# Reading a minibinder interface on a bacterial PIN domain protein

The starting design is a 94-residue minibinder that lies against a bacterial PIN domain-containing protein, mainly through its second helix, with help from its first. All structures and binding outcomes here come from computation, and none from experiment.

Target: MKLDEALTGVTALGFDTSPFIYFVERYPTYLALVREVVQRVDTGTVAGYSSVITLTEVLTQPKRTGAISLENEYRDLLLHSRNFALIPIGTAIAERAADLRARYNLRTPDALQIAAALSVGCEAFLTNDNGLKRVTELRVLVLDELE

Starting design: QIFKSEEDRERFREYQQEKFKEFRAALDAQEDGDAADRAMANQAMAELRLLFFAIGEGGGMSLKEAERRAREIYEKYRNSPSAAARQIMEIPFN

This is the structural model for those sequences.
């Protein structure tokens, strides 16, 4: 499916962690696609959101290996990008995530990411985990299915 | 805090969902808008999404603070060159 078609009707897009990793670390398979998504956020065509879980997940390995330049690149992307925000996780998101886990048997980080996207009204959620397509509360977009 | 009970918070979730449907319809109705017009309207919607989050699932917010932040968003976008952004600011918010 073409990205334009997949994002039809989407004004707010939730992000899993992997699109950011593919973008920053330039994964050849996904780089062209995630660059296009990031460009749509940068121009304001769609607003982007993720949760603070993404921050933890992208910083862990750079902190472990002392890769300070990479660590700073992730911070700049997630904390200073236009039209993008990280959503804090409080008790209401945690309870929503528990409902999602009970319904769809999601892992806790996945449930928290989707619950955060729902909390700000995202119409779609970008991931590369095909198993998340079970969630029906929003349009789950799987990178392997996009072009 | 605006909400006294979980029932009131759930009513706000429904209100939020309906408002974003209205905001989206206002954006889609601007057929003559270019990409810059749509981007500016999306920026206005994004600020409203964060405000609604702060009121509801973000831990609650006093009525006074909610009114203050709503006014700041309104003042920021009331004279926007984007017709869609101006139209979104006209949708009732209470």

Along binder helix 2, A39 and N42 meet the target loop around G44, while A46 and L50 face the strand carrying target Y49. Binder R49 forms a salt bridge with target E123, F53 rests among largely nonpolar side chains, and E57 pairs with target R96. On helix 1, Q16 and R24 hydrogen-bond to the target backbone, and E6 and R13 sit near like charges.

Every swap is in the binder, and each variant is built on and compared with the best design so far.

## A39L+E57G

Q: How does the design respond to A39L+E57G?

A: The modelled interaction gets much weaker, and no reliable pose emerges. A39 lay against target G44, where leucine may be too bulky. Glycine at 57 gives up the salt bridge to target R96 and tends to destabilize helices. Either swap could be responsible.

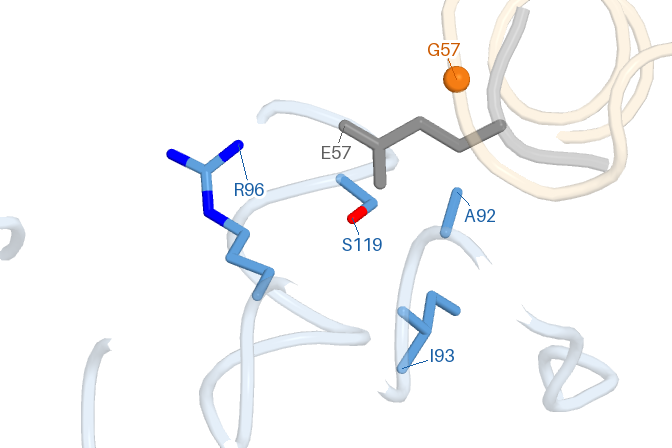
E57G near target A92, I93, R96 and S119, with the old side chain gray, the new one orange and target residues blue. In every panel, a dashed line is a polar contact in that particular model; the text goes by what most predictions agree on, which may be fewer bonds.

## R13E+A39D

Q: What follows from R13E+A39D?

A: The pair is predicted to be very damaging, leaving the binder's placement uncertain. Glutamate at 13 should relieve repulsion from target R96, but aspartate at 39 brings a charge to the close contact with target G44. That cost may dominate, though the swaps are not tested separately.

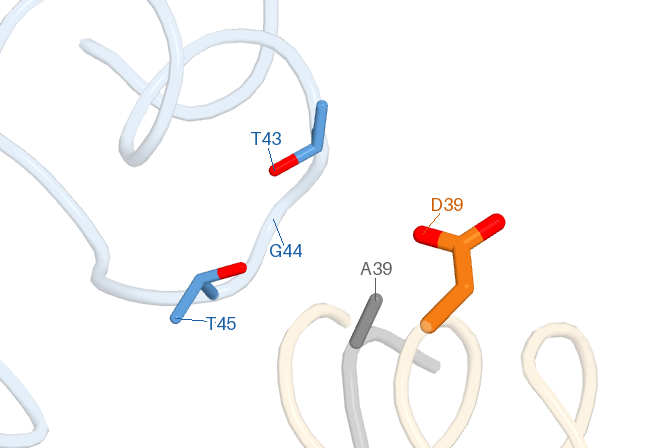
A39D, overlaid on the earlier pose, beside target T43, G44 and T45.

## M45W+R49Q

Q: How does M45W+R49Q fare?

A: It is far inferior by the score, with no dependable pose. Binder R49 hydrogen-bonded to target T11 and the backbone of V120 and G121, besides pairing with E123. Shorter, neutral glutamine is unlikely to do all this, and tryptophan at 45 may crowd target T11.

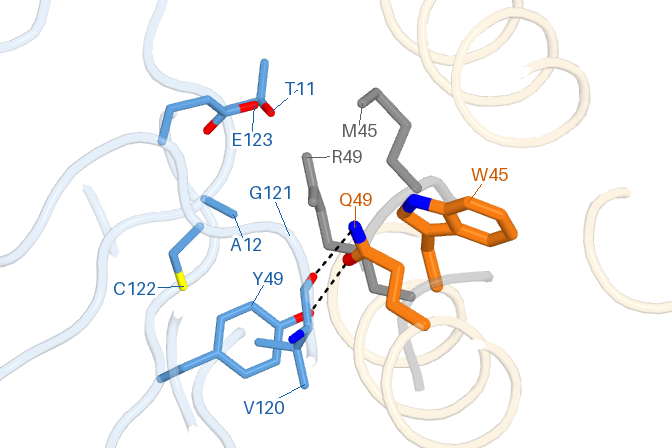
R49Q and M45W with target T11, A12, Y49 and V120 through E123.

## E57K

Q: What does reversing a charge with E57K do?

A: Predicted binding weakens sharply, and the pose becomes uncertain. Glutamate touched target A92 and S119 and complemented the positive R96. Lysine would replace that attraction with repulsion, so this site appears to want a negative charge.

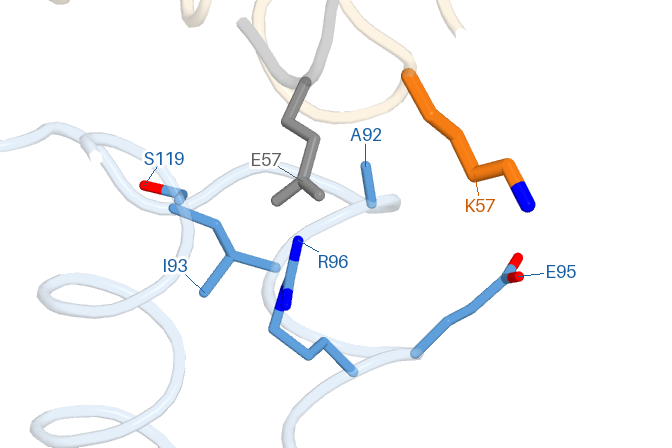
E57K, overlaid on the earlier pose, near target A92, R96 and S119.

## A46H

Q: What happens when A46H puts a ring on helix 2?

A: The modelled interaction gets much stronger, and this variant becomes the best design so far. Alanine offered only a backbone hydrogen bond to target Y49. Histidine also hydrogen-bonds to Y49, and it nestles against that residue and target A47, N83 and F84. Its flat, polar ring seems to fill space that alanine left empty.

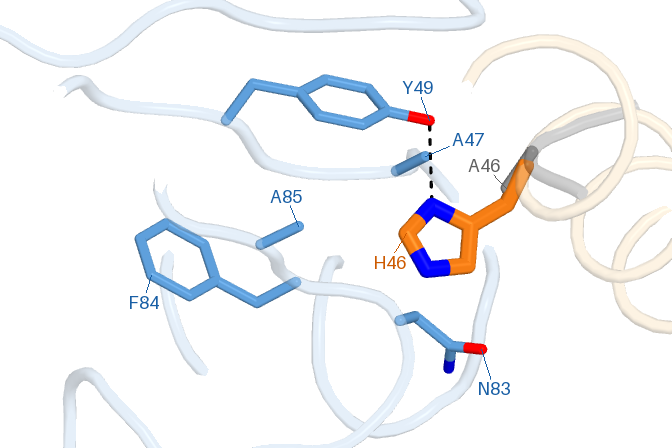
A46H among target A47, Y49, N83, F84 and A85.

## M45L+L50A

Q: With H46 in place, what comes of M45L+L50A?

A: The variant is greatly inferior by the score and has no trustworthy pose. Binder M45 only grazed target T11, whereas L50 lay against target Y49 and A85. Losing leucine's nonpolar bulk at 50 is the likelier cause, but this remains an inference.

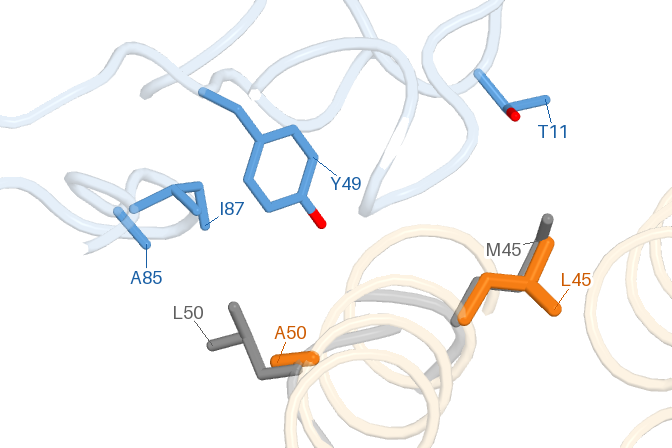
L50A and M45L, overlaid on the earlier pose, with target T11, Y49, A85 and I87.

## R13P+L50N

Q: How does the interface take R13P+L50N?

A: The swaps are predicted to be severely damaging, and the binder's position is unresolved. Arginine at 13 touched target R96 despite their like charges, and proline may disrupt helix 1. Asparagine at 50 puts a polar amide where leucine covered target Y49 and A85. Both are plausible costs.

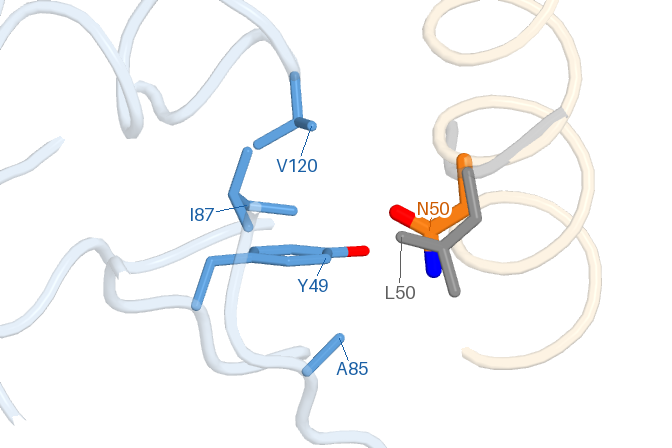
L50N, overlaid on the earlier pose, near target Y49, A85, I87 and V120.

## H46K+F53Y

Q: What is the effect of H46K+F53Y?

A: The modelled interaction becomes far weaker, without a credible pose. Lysine removes the ring beside target Y49 and F84. Tyrosine adds a hydroxyl where binder F53 fitted among target I87, P88, I93, S119 and V120, possibly leaving it cramped or without a partner. Their shares of the loss are unknown.

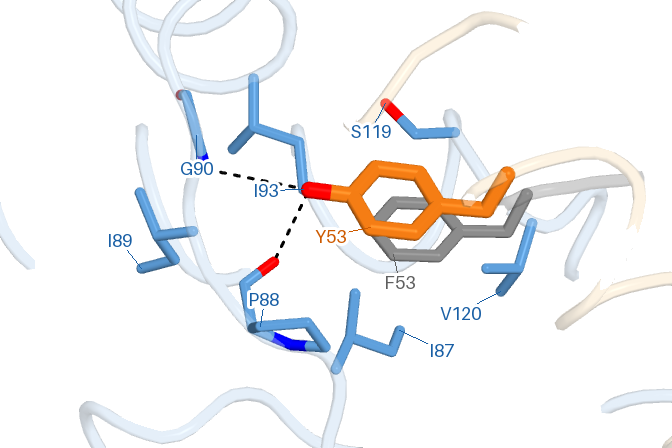
F53Y with target I87, P88, I93, S119 and V120.

## R24K+L27F

Q: On helix 1, what does R24K+L27F bring?

A: The pair is predicted to be advantageous, and both swaps are carried forward. Lysine keeps arginine's hydrogen bond to the backbone of target G9 and also leans on T11. Phenylalanine settles against T11, which leucine only brushed. Binder N42 trades a backbone hydrogen bond with target T45 for one with T11, while binder L50 leaves target Y49. Fuller coverage of T11 may explain the gain, though neither swap can be credited alone.

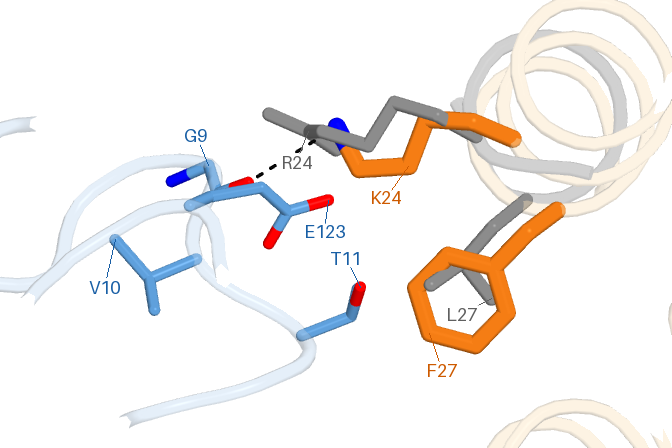
R24K and L27F beside target G9, V10, T11 and E123.

## Q1S+P92M

Q: What do the swaps in Q1S+P92M change?

A: The variant is superior by the score and takes over as the best design so far. Neither position, one in a terminal loop and the other in helix 4, touches the target consistently before or after. Binder L50 regains target Y49, but the contacts do not really explain the result.

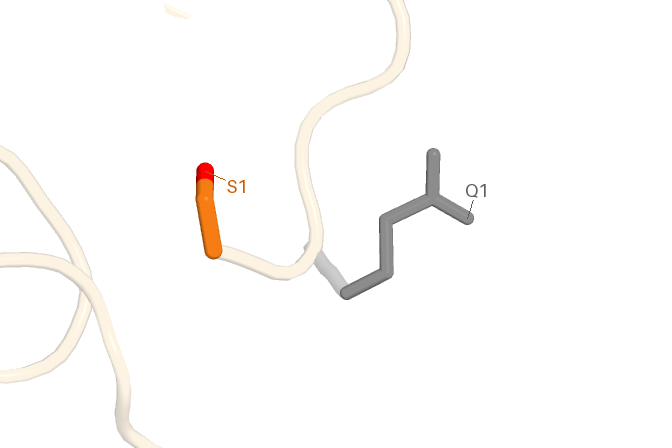
Q1S, with the old binder overlaid on the new pose and no target residue near enough to draw.

## F53L

Q: What happens when F53L exchanges one hydrophobic side chain for another?

A: The modelled interaction gets weaker. Leucine retains target I87 and V120 but no longer reaches P88, I93 or S119. Binder E57 shifts toward target G90 and I93, losing its salt bridge with R96, and binder L50 slips off target Y49. The broader phenyl ring apparently fills this site better and helps seat its neighbours.

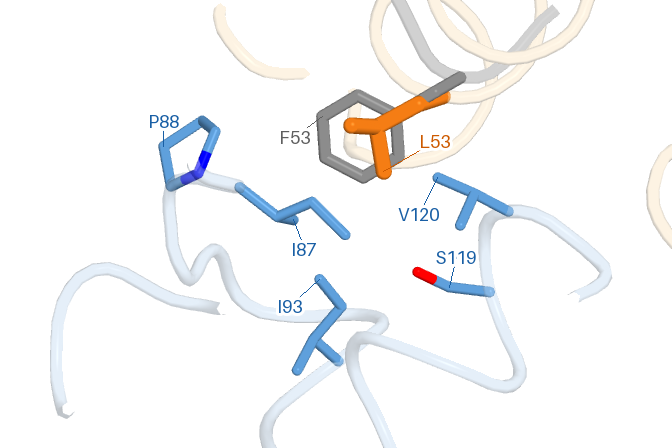
F53L among target I87, P88, I93, S119 and V120.

## E6R+Q16T

Q: Where does E6R+Q16T leave the design?

A: It is far inferior by the score. Arginine at 6 turns a like-charge encounter with target E95 into salt bridges with E95 and D99. However, threonine at 16 loses glutamine's hydrogen bond to the backbone of target S119, and binder E57 stops touching S119 too. These losses may outweigh the new charge pairs, although neither swap is isolated.

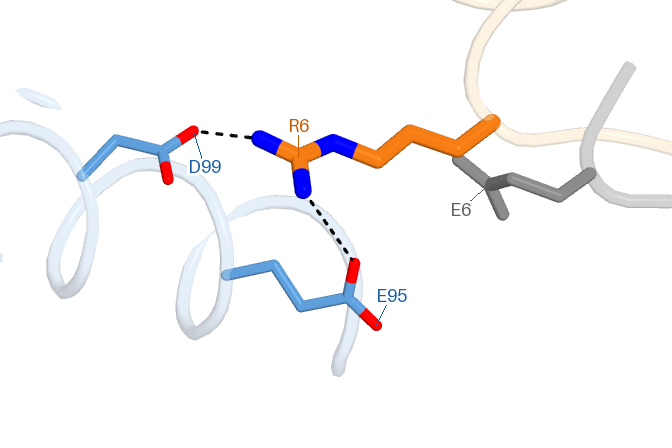
E6R facing target E95 and D99.

## N42L

Q: What results when N42L replaces an amide with a nonpolar group?

A: The swap is predicted to be tolerated, with essentially no change, so N42 stays. Asparagine hydrogen-bonded to the backbone of target T11 and G44, whereas leucine rests against those residues and target V46 and A47. Binder K24 moves from target T11 to E123, and binder M45 and L50 lose contact with target T11 and Y49, respectively. The gains and losses seem to cancel.

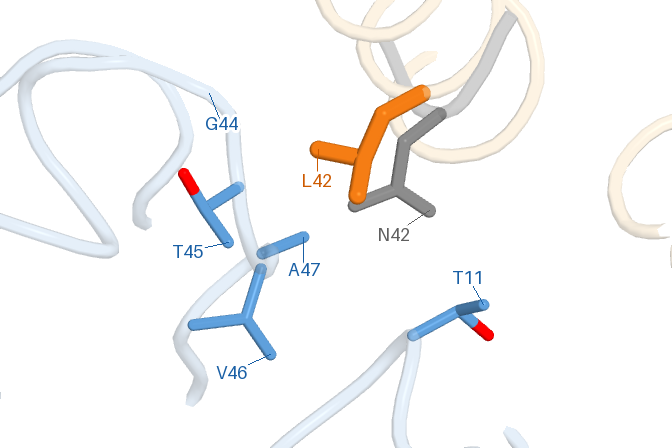
N42L with target T11, G44, T45, V46 and A47.

## R13Q+R49H

Q: How does the binder do with R13Q+R49H?

A: The modelled interaction weakens greatly. Glutamine at 13 removes a like charge and only skims target R96. Histidine at 49 still touches target A12 and G121 and hydrogen-bonds to the V120 backbone, but it loses the E123 salt bridge and the hydrogen bonds to T11 and G121. Binder K24 and N42 also leave T11. As with R49Q, arginine's reach and charge are probably missed, though both variants include another swap.

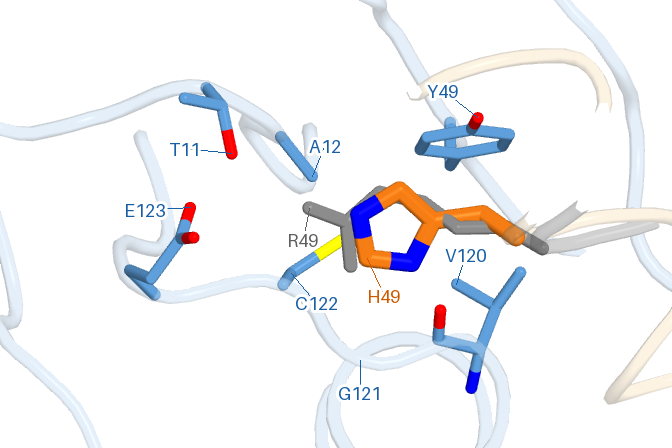
R49H near target T11, A12, Y49 and V120 through E123.

## H46N

Q: What does H46N do to the design?

A: It is predicted to be damaging. Asparagine keeps a hydrogen bond to target Y49 and contact with A47, but lacks the ring's packing against Y49, N83 and F84. Binder Q43 gains a hydrogen bond to target N83, while binder R49 loses its bonds to the V120 and G121 backbone. Histidine's value thus seems to lie largely in its shape.

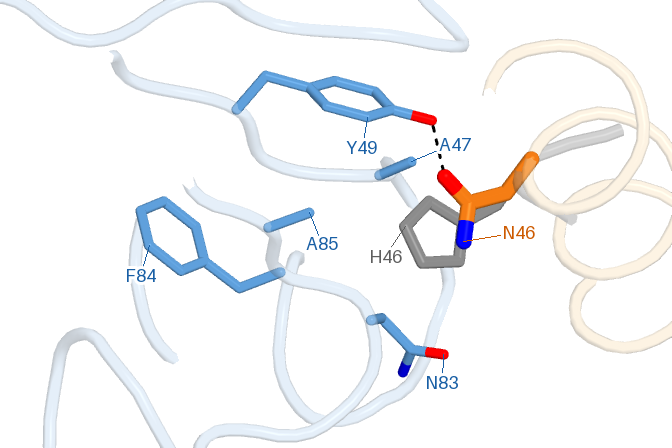
H46N among target A47, Y49, N83, F84 and A85.

## L50K+F53P

Q: What comes of L50K+F53P?

A: The variant is much inferior by the score, and no convincing pose is found. Lysine brings a charge to leucine's place against target Y49 and A85. Proline removes the ring that covered target I87, I93 and V120, and may kink helix 2. Either could upset the interface.

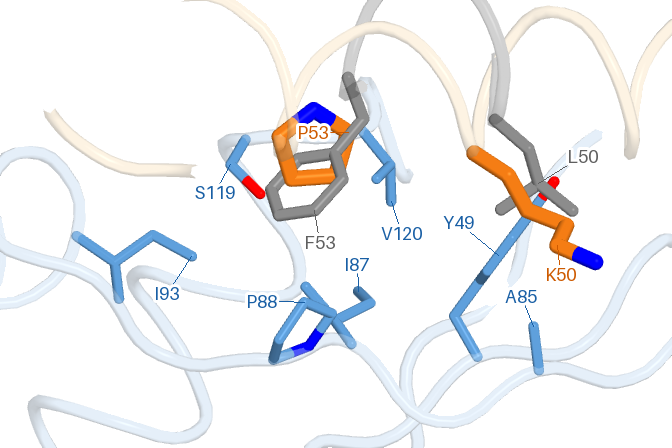
L50K and F53P with target Y49, A85, I87, P88, I93, S119 and V120.

## The final design

The best design overall carries Q1S+R24K+L27F+A46H+P92M. It is far superior to the start by the score, and its interface is predicted with confidence.

Final design: SIFKSEEDRERFREYQQEKFKEFKAAFDAQEDGDAADRAMANQAMHELRLLFFAIGEGGGMSLKEAERRAREIYEKYRNSPSAAARQIMEIMFN

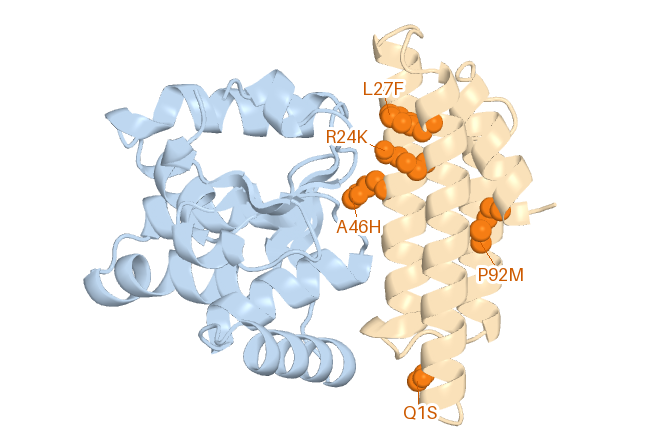
The final complex, with the target pale blue, the binder pale orange and side chains that differ from the start as orange spheres.

## What this target wants

The predictions favor an interface carried by binder helix 2. Single swaps give the clearest evidence: histidine at 46 against target Y49 and F84, phenylalanine at 53 over target I87, I93 and V120, and glutamate at 57 opposite target R96. Position 42 accepts either asparagine or leucine.

Paired swaps suggest, less directly, keeping arginine at 49 for target E123 and the nearby backbone, leucine at 50, a small residue at 39 and glutamine at 16. On helix 1, K24 and F27 together are favored around target T11. S1 and M92 are also favored as a pair, for unclear reasons.

The predictions argue against smaller side chains at 46 and 53 and a positive charge at 57, and more tentatively against small or polar residues at 50 and proline or glycine within the contacting helices. They also caution against judging a design by one attractive contact, since new salt bridges can accompany much weaker predicted binding.